Scientist: The target is a Knr4/Smi1-like domain-containing protein: MKTLGLLTEKEWPHGFRYPRQFNRIVELRLIELEPWYFLKGQPLREAMAGLTERYPARQLVPFARRQDNDDVACWDVGKGDEVFVIHDFASPGWEQRAQFASFYDWLRRAVEDFIEFDS

The starting antibody Fv is: VH: EVQLVESGGGLVQPGRSLRLSCTASGFKLKHHEMSWVRQAPGKGLEWVAEIQTKSYDYHTEYAESVKGRFTISRDDSKSIVYLQMNSLRTEDTALYYCTRPPVYFAGLYGPPEFNDPVWGKGTTVTVSS VL: DIQMTQSPSSVSASVGDRVTITCRASQSSVIYVNWYQQKPGKAPKLLIYANSNLQSGVPSRFSGSGSGTDFTLTISSLQPEDFASYFCQQGYSPHYTFGGGTKVEME

This is the structural model for those sequences.
């Protein structure tokens, strides 16, 4: 079975786990939702390293990015399953564009974005 | 070919209104945030306004110098971005560029051509009595 | 809004010279700038994005760096085509701002 190139347990920041809702979507292969693209492999690791450098007061773990701008959907370690949409390369304090209570709440918006993209 | 073409510039008196249009071709406008940047004669660049995609409910931001007078909007089905300029002042005299900003992830992690900003040639607005 | 103070406003230089242009941000929250080149009658051309990343097709004689609130563009050996105006732009802090520009002129 082909791996998706997500973070391995040894790569997880301390206190981080992939949420169950995210694992469910990955199992179902619902991971290409234009304009959102799930991060995997080396791009995931480079994005995470960049977010750590740019926003050192947070502990961001990215999982998806947009094609049309520098927005990245992330978890913030220690803030549970909430999803934060981060405008990467913004000055610290200006990076947060949106917040969702869970991965499924973000996913609802991502599906609406996909439907609009495809219409 | 990716292209932005601005139109609607001209000579107007102070206090009047003008609407600029920016027609996009060679890419799907609805996927991109868009901006207007202006340049007064012999002066530097000044960012004017931005508009986000439908995913962010077309959120807009404006430079303080134009807030309350200018309105950026978009019609993605026609591939056009607009700048409605009301209560024009002589200091609004400039060459107005429509721009598509770069996507820095593409420049850092993907094919470099996706991180190419796009600028039109601009349309001139002259505000004088 | 964040101000970007660019210096010098102009520099006279010869082909082969090293040219350094600086921008200073009014707030330390600015951590990234972009650098543009503009020739008369032309739209700006992106040279450097996010402080130090060279845009595709831009010669390696251009480089950028940032430290604290100070950001620099360096041309290591000026070429005839480099006589132009240069602008910094602070990155996203919902309001973009540009420096006042630096005109690089033939001595």
């Amino acid at each position: 079975m082909k791996t998706l190139g997500l973070l391995t347990e040894k790569e997880w920041p301390h206190g981080f786990r992939y949420p169950r809702q995210f694992n469910r979507i990955v199992e179902l292969r619902l991971i290409e939702l234009e304009p959102w693209y799930f991060l995997k492999g080396q791009p995931l690791r480079e994005a995470m390293a960049g977010l750590t450098e740019r926003y050192p007061a947070r502990q961001l773990v990215p999982f998806a990015r947009r094609q049309d701008n520098d927005d990245v959907a992330c978890w913030d370690v220690g803030k549970g399953d909430e999803v934060f949409v981060i405008h990467d390369f913004a000055s610290p304090g200006w990076e947060q564009r949106a917040q969702f209570a869970s991965f499924y709440d973000w996913l609802r918006r991502a599906v609406e974005d996909f439907i609009e993209f495809d219409s | 070919e990716v292209q932005l073409v601005e139109s609607g510039g001209g000579l107007v008196q102070p206090g009047r209104s003008l609407r600029l249009s920016c027609t996009a071709s060679g890419f799907k406008l609805k996927h991109h945030e868009m901006s207007w940047v202006r340049q007064a004669p012999g002066k530097g660049l000044e960012w004017v306004a931005e508009i986000q995609t439908k995913s962010y409910d077309y959120h807009t931001e404006y430079a303080e110098s134009v807030k309350g007078r200018f309105t950026i909007s978009r019609d993605d089905s026609k591939s056009i971005v607009y700048l409605q300029m009301n209560s024009l002042r002589t200091e609004d005299t400039a060459l107005y560029y429509c721009t598509r900003p770069p996507v820095y992830f593409a420049g850092l992690y993907g094919p470099p051509e996706f991180n190419d900003p796009v600028w039109g040639k601009g349309t001139t607005v002259t505000v004088s009595s | 809004d964040i101000q970007m103070t660019q210096s010098p406003s102009s520099v006279s230089a010869s082909v082969g010279d090293r040219v350094t242009i600086t921008c200073r941000a009014s707030q330390s929250s600015v951590i990234y700038v972009n650098w543009y080149q503009q020739k008369p009658g032309k739209a700006p051309k992106l040279l450097i994005y996010a402080n130090s990343n060279l845009q595709s097709g831009v010669p390696s004689r251009f480089s950028g760096s940032g430290s604290g609130t100070d950001f620099t563009l360096t041309i290591s050996s000026l070429q005839p085509e480099d006589f132009a105006s240069y602008f910094c732009q602070q990155g996203y802090s919902p309001h973009y701002t540009f420096g006042g520009g630096t005109k690089v002129e033939m001595e």

Where do they meet?

Colleague: The heavy loops cover a charged surface around target D70, D71, R97 and E116, while the light loops lie against R54, F89, A90 and W94. H: and L: mark the antibody's chains, each numbered sequentially, and unprefixed residues are the target's. Both structures and outcomes come from a computational model, not from measurement.

Scientist: What does H:Y56→E do in CDR-H2?

Colleague: It scores below the start. The tyrosine rests against R66, D71 and V85 and hydrogen-bonds to D71, whereas the mutant cannot be placed reliably. Losing the ring and bringing an acid near D71 are plausible causes.

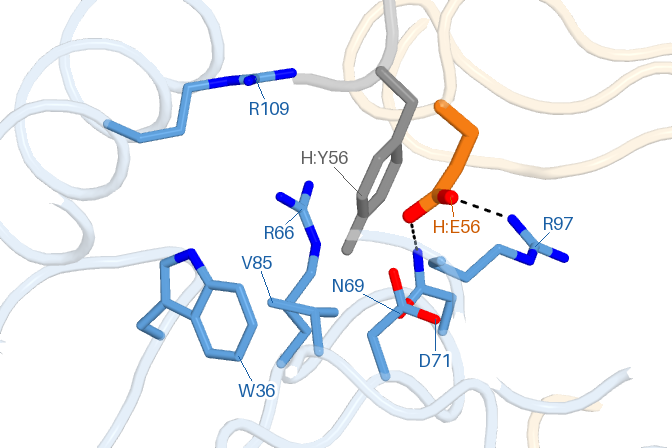
H:Y56→E is shown near R66, D71 and V85, with the old side chain gray, the new one orange and target residues blue. Only one of the repeated predictions is pictured each time, with dashes for its possible hydrogen bonds; the description keeps to bonds found in a majority of the models.

Scientist: And L:P94→W in CDR-L3?

Colleague: Predicted binding is about unchanged. Proline sits against target W94; tryptophan lies against R97 instead, and H:Y109 picks up P43. It looks like an even trade, and proline stays.

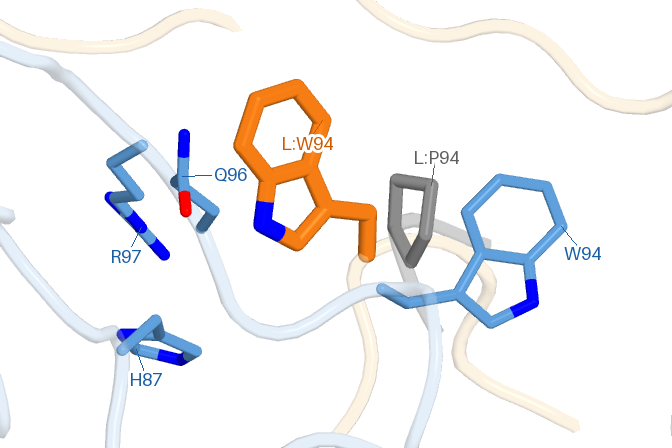
L:P94→W is shown with target H87, W94 and R97.

Scientist: What about L:Y32→E + L:S93→L?

Colleague: This mutant is less likely to bind, by the model. L:Y32 in CDR-L1 leans on R54 and F89, while L:S93 in CDR-L3 only grazes S91 and W94. Removing the ring may be the cost, but the changes come together and the new pose is uncertain.

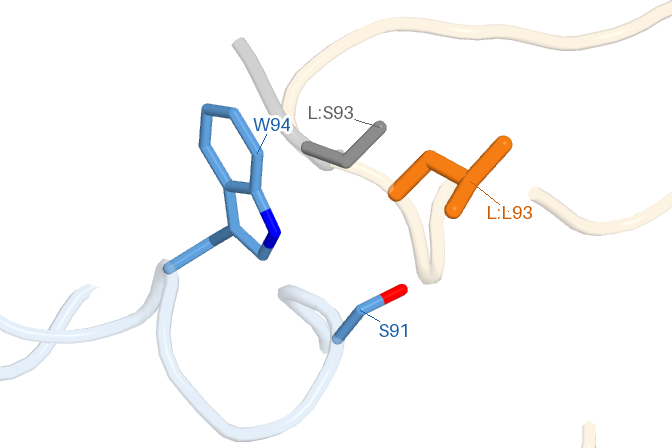
L:S93→L appears beside target S91 and W94.

Scientist: How does H:F105→H fare in CDR-H3?

Colleague: It scores above the start and becomes the working design. Phenylalanine offers a backbone hydrogen bond to D70. Histidine keeps that and also settles against R65, D70 and F89. A smaller, polar ring probably suits these charged neighbors better.

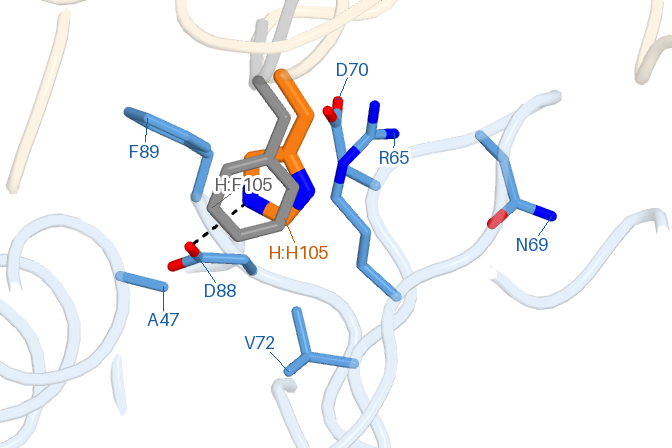
H:F105→H is drawn among target R65, D70, D88 and F89.

Scientist: And H:L108→R + L:V30→S?

Colleague: Predicted binding is stronger, so both carry forward. In CDR-H3, a leucine that merely brushes F89 becomes an arginine forming a salt bridge with E46. In CDR-L1, valine skims S91 and serine has no lasting contact. H:F114 also gains contact with D68. The charge pair is an appealing explanation, but neither change is isolated.

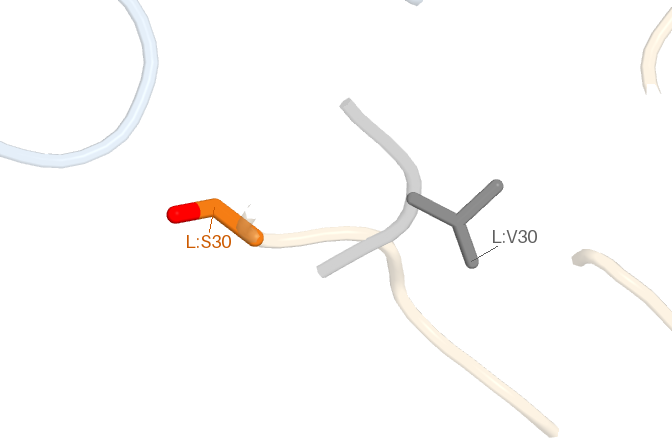
L:V30→S is shown with the old binder laid onto the new pose and no target residue near enough to draw.

Scientist: What happens with H:H31→L in CDR-H1?

Colleague: It scores below the working design. Histidine touches F117 and hydrogen-bonds to its backbone. Leucine keeps the touch, but its side chain cannot make that bond. Although H:K28 now bonds to that backbone, H:R108 loses E46. A bulky nonpolar group may fit poorly here.

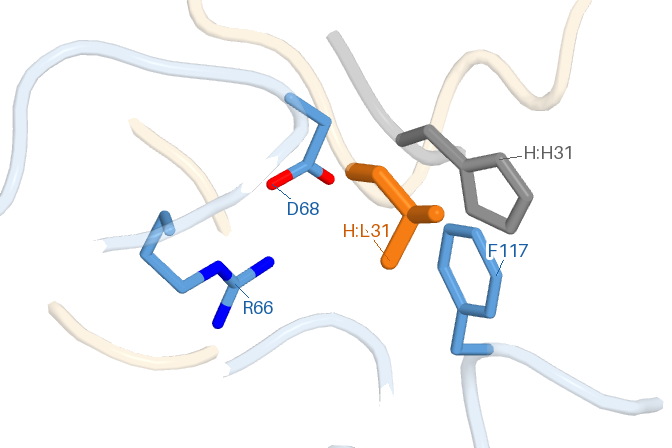
H:H31→L appears with target R66, D68 and F117.

Scientist: In CDR-H3, what about H:Y104→D + H:Y109→F?

Colleague: Predicted binding is weaker. Aspartate keeps the backbone bond to D70 and pairs with R65, but gives up the ring's packing against D70 and F89 and puts like charges together at D70. H:Y109 spans P43, A47 and R65, with hydrogen bonds to the latter two; phenylalanine retains just the packing against R65. Either change could be responsible, and both tyrosines stay.

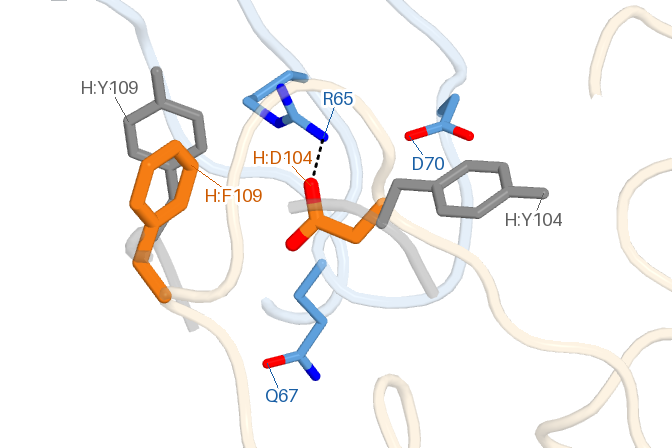
H:Y104→D + H:Y109→F is shown near target R65, Q67 and D70, with the old binder laid onto the new pose.

Scientist: And H:Q52→I + H:Y56→M in CDR-H2?

Colleague: The mutant scores about level and is not kept. Isoleucine meets R97 as glutamine does. Methionine also keeps R97, but drops the tyrosine's contacts with D71 and V85. Gains elsewhere, including a hydrogen bond from L:S30 to E53, may offset those losses.

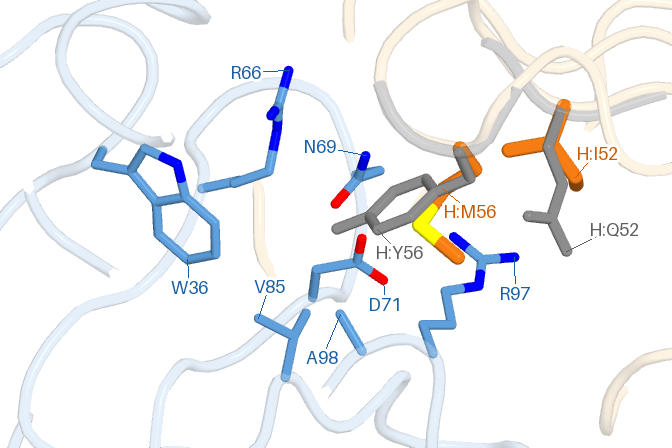
H:Q52→I + H:Y56→M is drawn with target D71, V85 and R97.

Scientist: What does H:K54→A + L:P94→S give?

Colleague: No clear difference in predicted binding, so the working design stands. Alanine in CDR-H2 loses the lysine's salt bridge to E116 and hardly reaches R109, while serine lets go of target W94. Salt bridges from H:E50 to R97 and H:D57 to R109 appear and may compensate.

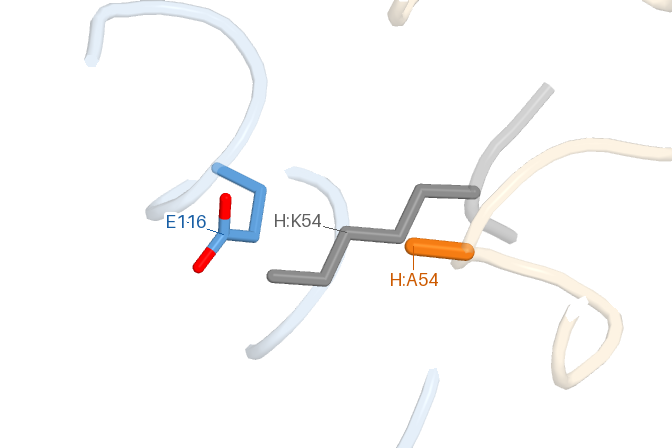
H:K54→A is shown beside target E116.

Scientist: How does H:Y56→E behave in the current working design?

Colleague: It scores below this design too. Glutamate forms a salt bridge with R97, but H:E33 loses its own to that residue. The tyrosine's packing disappears, and its hydrogen bond to D71 gives way to neighboring negative charges. Since methionine is tolerated in a paired mutant, charge may matter more than loss of the ring.

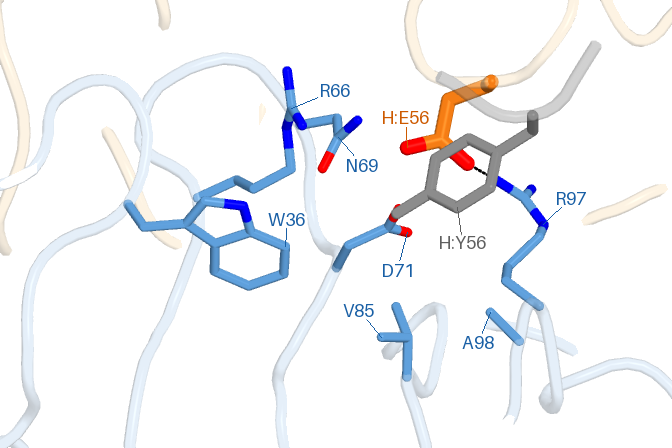
H:Y56→E appears among target D71, V85 and R97.

Scientist: And H:H31→G?

Colleague: By the model, this mutant is more likely to bind, and it becomes the working design. Histidine's contacts with F117 go, and the glycine backbone hydrogen-bonds to N69. H:K28 takes over at F117, and H:H32 bonds to the backbone of D68, though H:K30 loses S119. Glycine may let the loop settle in a way that neither histidine nor leucine allows.

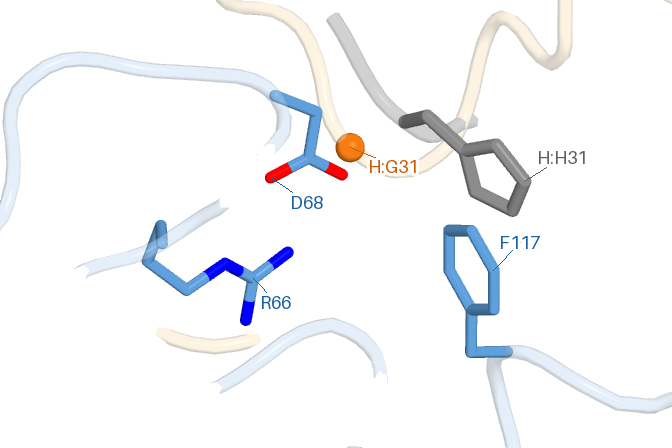
H:H31→G is shown with target R66, D68 and F117.

Scientist: What about L:Y32→K + L:P94→Y?

Colleague: Predicted binding is much weaker. L:Y32 lies against R54, A90, S91 and P92, with hydrogen bonds to R54 and S91, whereas lysine reaches only F89. The new tyrosine just skims S91, W94 and R97, replacing proline's steady contact with W94. The pose shifts and H:H32 loses D68, so the disruption extends to the heavy chain. Neither change can be blamed alone.

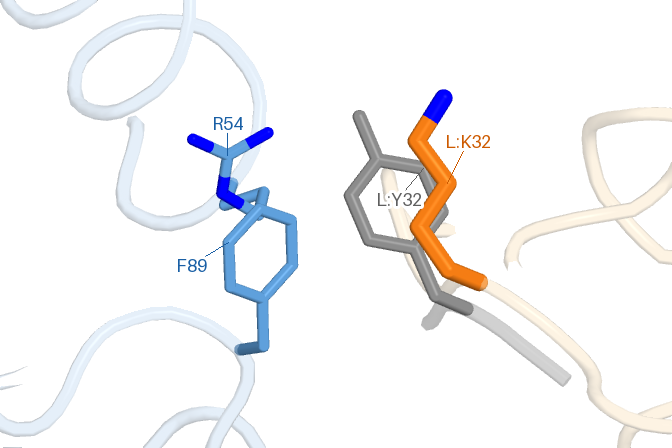
L:Y32→K is drawn near target R54 and F89, with the old binder laid onto the new pose.

Scientist: And L:P94→S by itself?

Colleague: It scores below the working design. Serine loses proline's hold on target W94, while H:K28 stops packing against F117 and H:H32 leaves D68. The earlier tie includes H:K54→A and lacks H:G31, so serine's cost seems to depend on its surroundings.

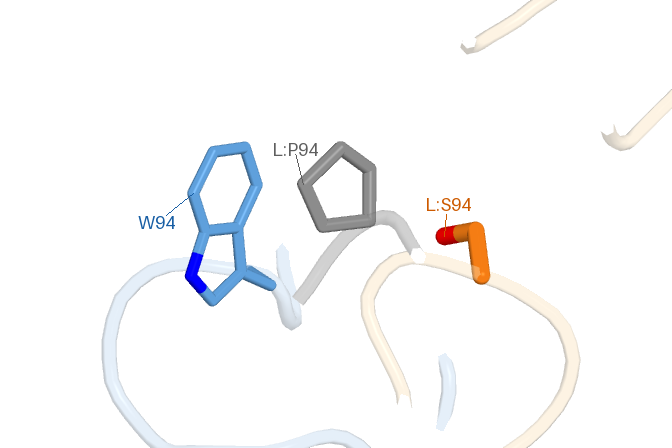
L:P94→S appears beside target W94.

Scientist: How about L:P94→F?

Colleague: That mutant scores far below the working design. Phenylalanine touches target W94 as proline does, so the local contacts don't explain the drop. The hydrogen bonds from H:K28 to F117 and H:H32 to D68 vanish, suggesting a disturbance across the interface. Bulk alone is an incomplete answer, given tryptophan's tie in the starting design.

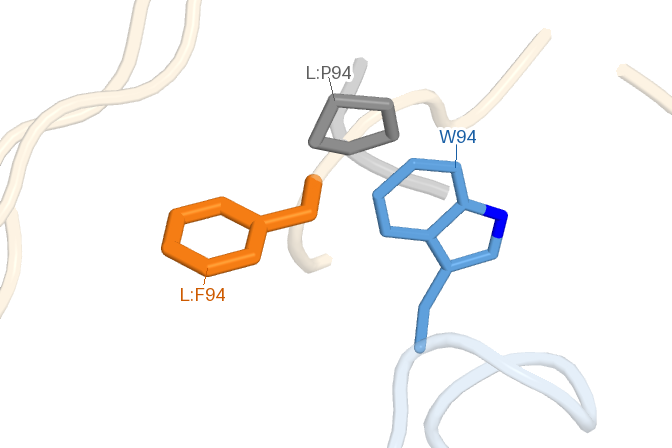
L:P94→F is shown next to target W94.

Scientist: What does H:K54→F + H:S55→T do in CDR-H2?

Colleague: Predicted binding is stronger, and both are kept. Phenylalanine trades the salt bridge to E116 for packing along D113, E116 and F117 on a target helix. Threonine preserves serine's hydrogen bonds to R109 and D113, adds one to R66 and rests against D113. Meanwhile H:K30 takes up the charge pairing with E116. The pair probably covers the helix more fully, though their shares cannot be separated.

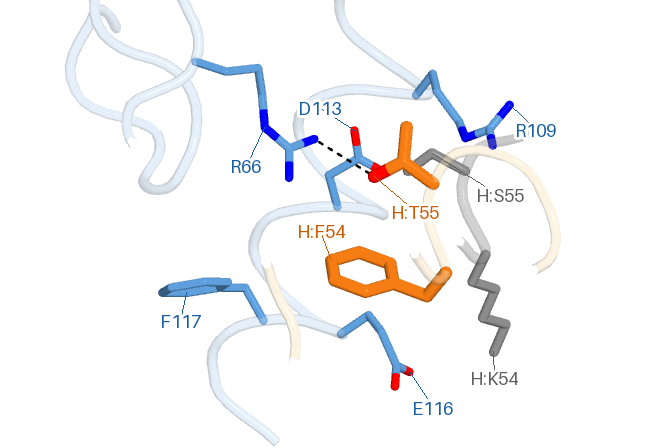
H:K54→F + H:S55→T is drawn with target R66, R109, D113, E116 and F117.

Scientist: Which design is best overall?

Colleague: The one carrying H:H31→G + H:K54→F + H:S55→T + H:F105→H + H:L108→R + L:V30→S. It scores far above the start, and its interface is predicted with confidence.

Its sequence is: VH: EVQLVESGGGLVQPGRSLRLSCTASGFKLKGHEMSWVRQAPGKGLEWVAEIQTFTYDYHTEYAESVKGRFTISRDDSKSIVYLQMNSLRTEDTALYYCTRPPVYHAGRYGPPEFNDPVWGKGTTVTVSS VL: DIQMTQSPSSVSASVGDRVTITCRASQSSSIYVNWYQQKPGKAPKLLIYANSNLQSGVPSRFSGSGSGTDFTLTISSLQPEDFASYFCQQGYSPHYTFGGGTKVEME

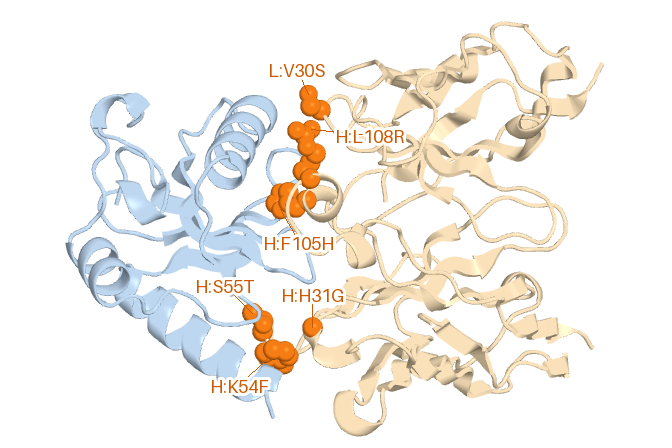
The whole final complex shows the target in pale blue and the binder in pale orange, with side chains that differ from the start as orange spheres.

Scientist: So what does this target want from a binder?

Colleague: The predictions favor polar rings around its acidic loops: H:Y104 against D70 and F89, and H:H105 hydrogen-bonding to D70 and D88. They also favor glycine at H:31, with its neighbors holding D68 and F117. H:H105 and H:G31 have the cleanest support, since each scores higher as a single change.

Paired changes support an aromatic H:F54 beside a small hydroxyl-bearing H:T55 on the helix, and a positive H:R108 toward E46, although that salt bridge comes and goes without tracking the outcomes. The favored design also keeps tyrosines at H:56 by D71, H:109 by R65 and L:32 by R54, plus proline at L:94 against W94.

The predictions argue against an acid at H:56, leucine at H:31, and the pairs that put charges at H:104 or L:32. No mutant replacing L:P94 scores above its working design. On this charged surface, a new salt bridge is not enough when it costs packing and sets one acid beside another.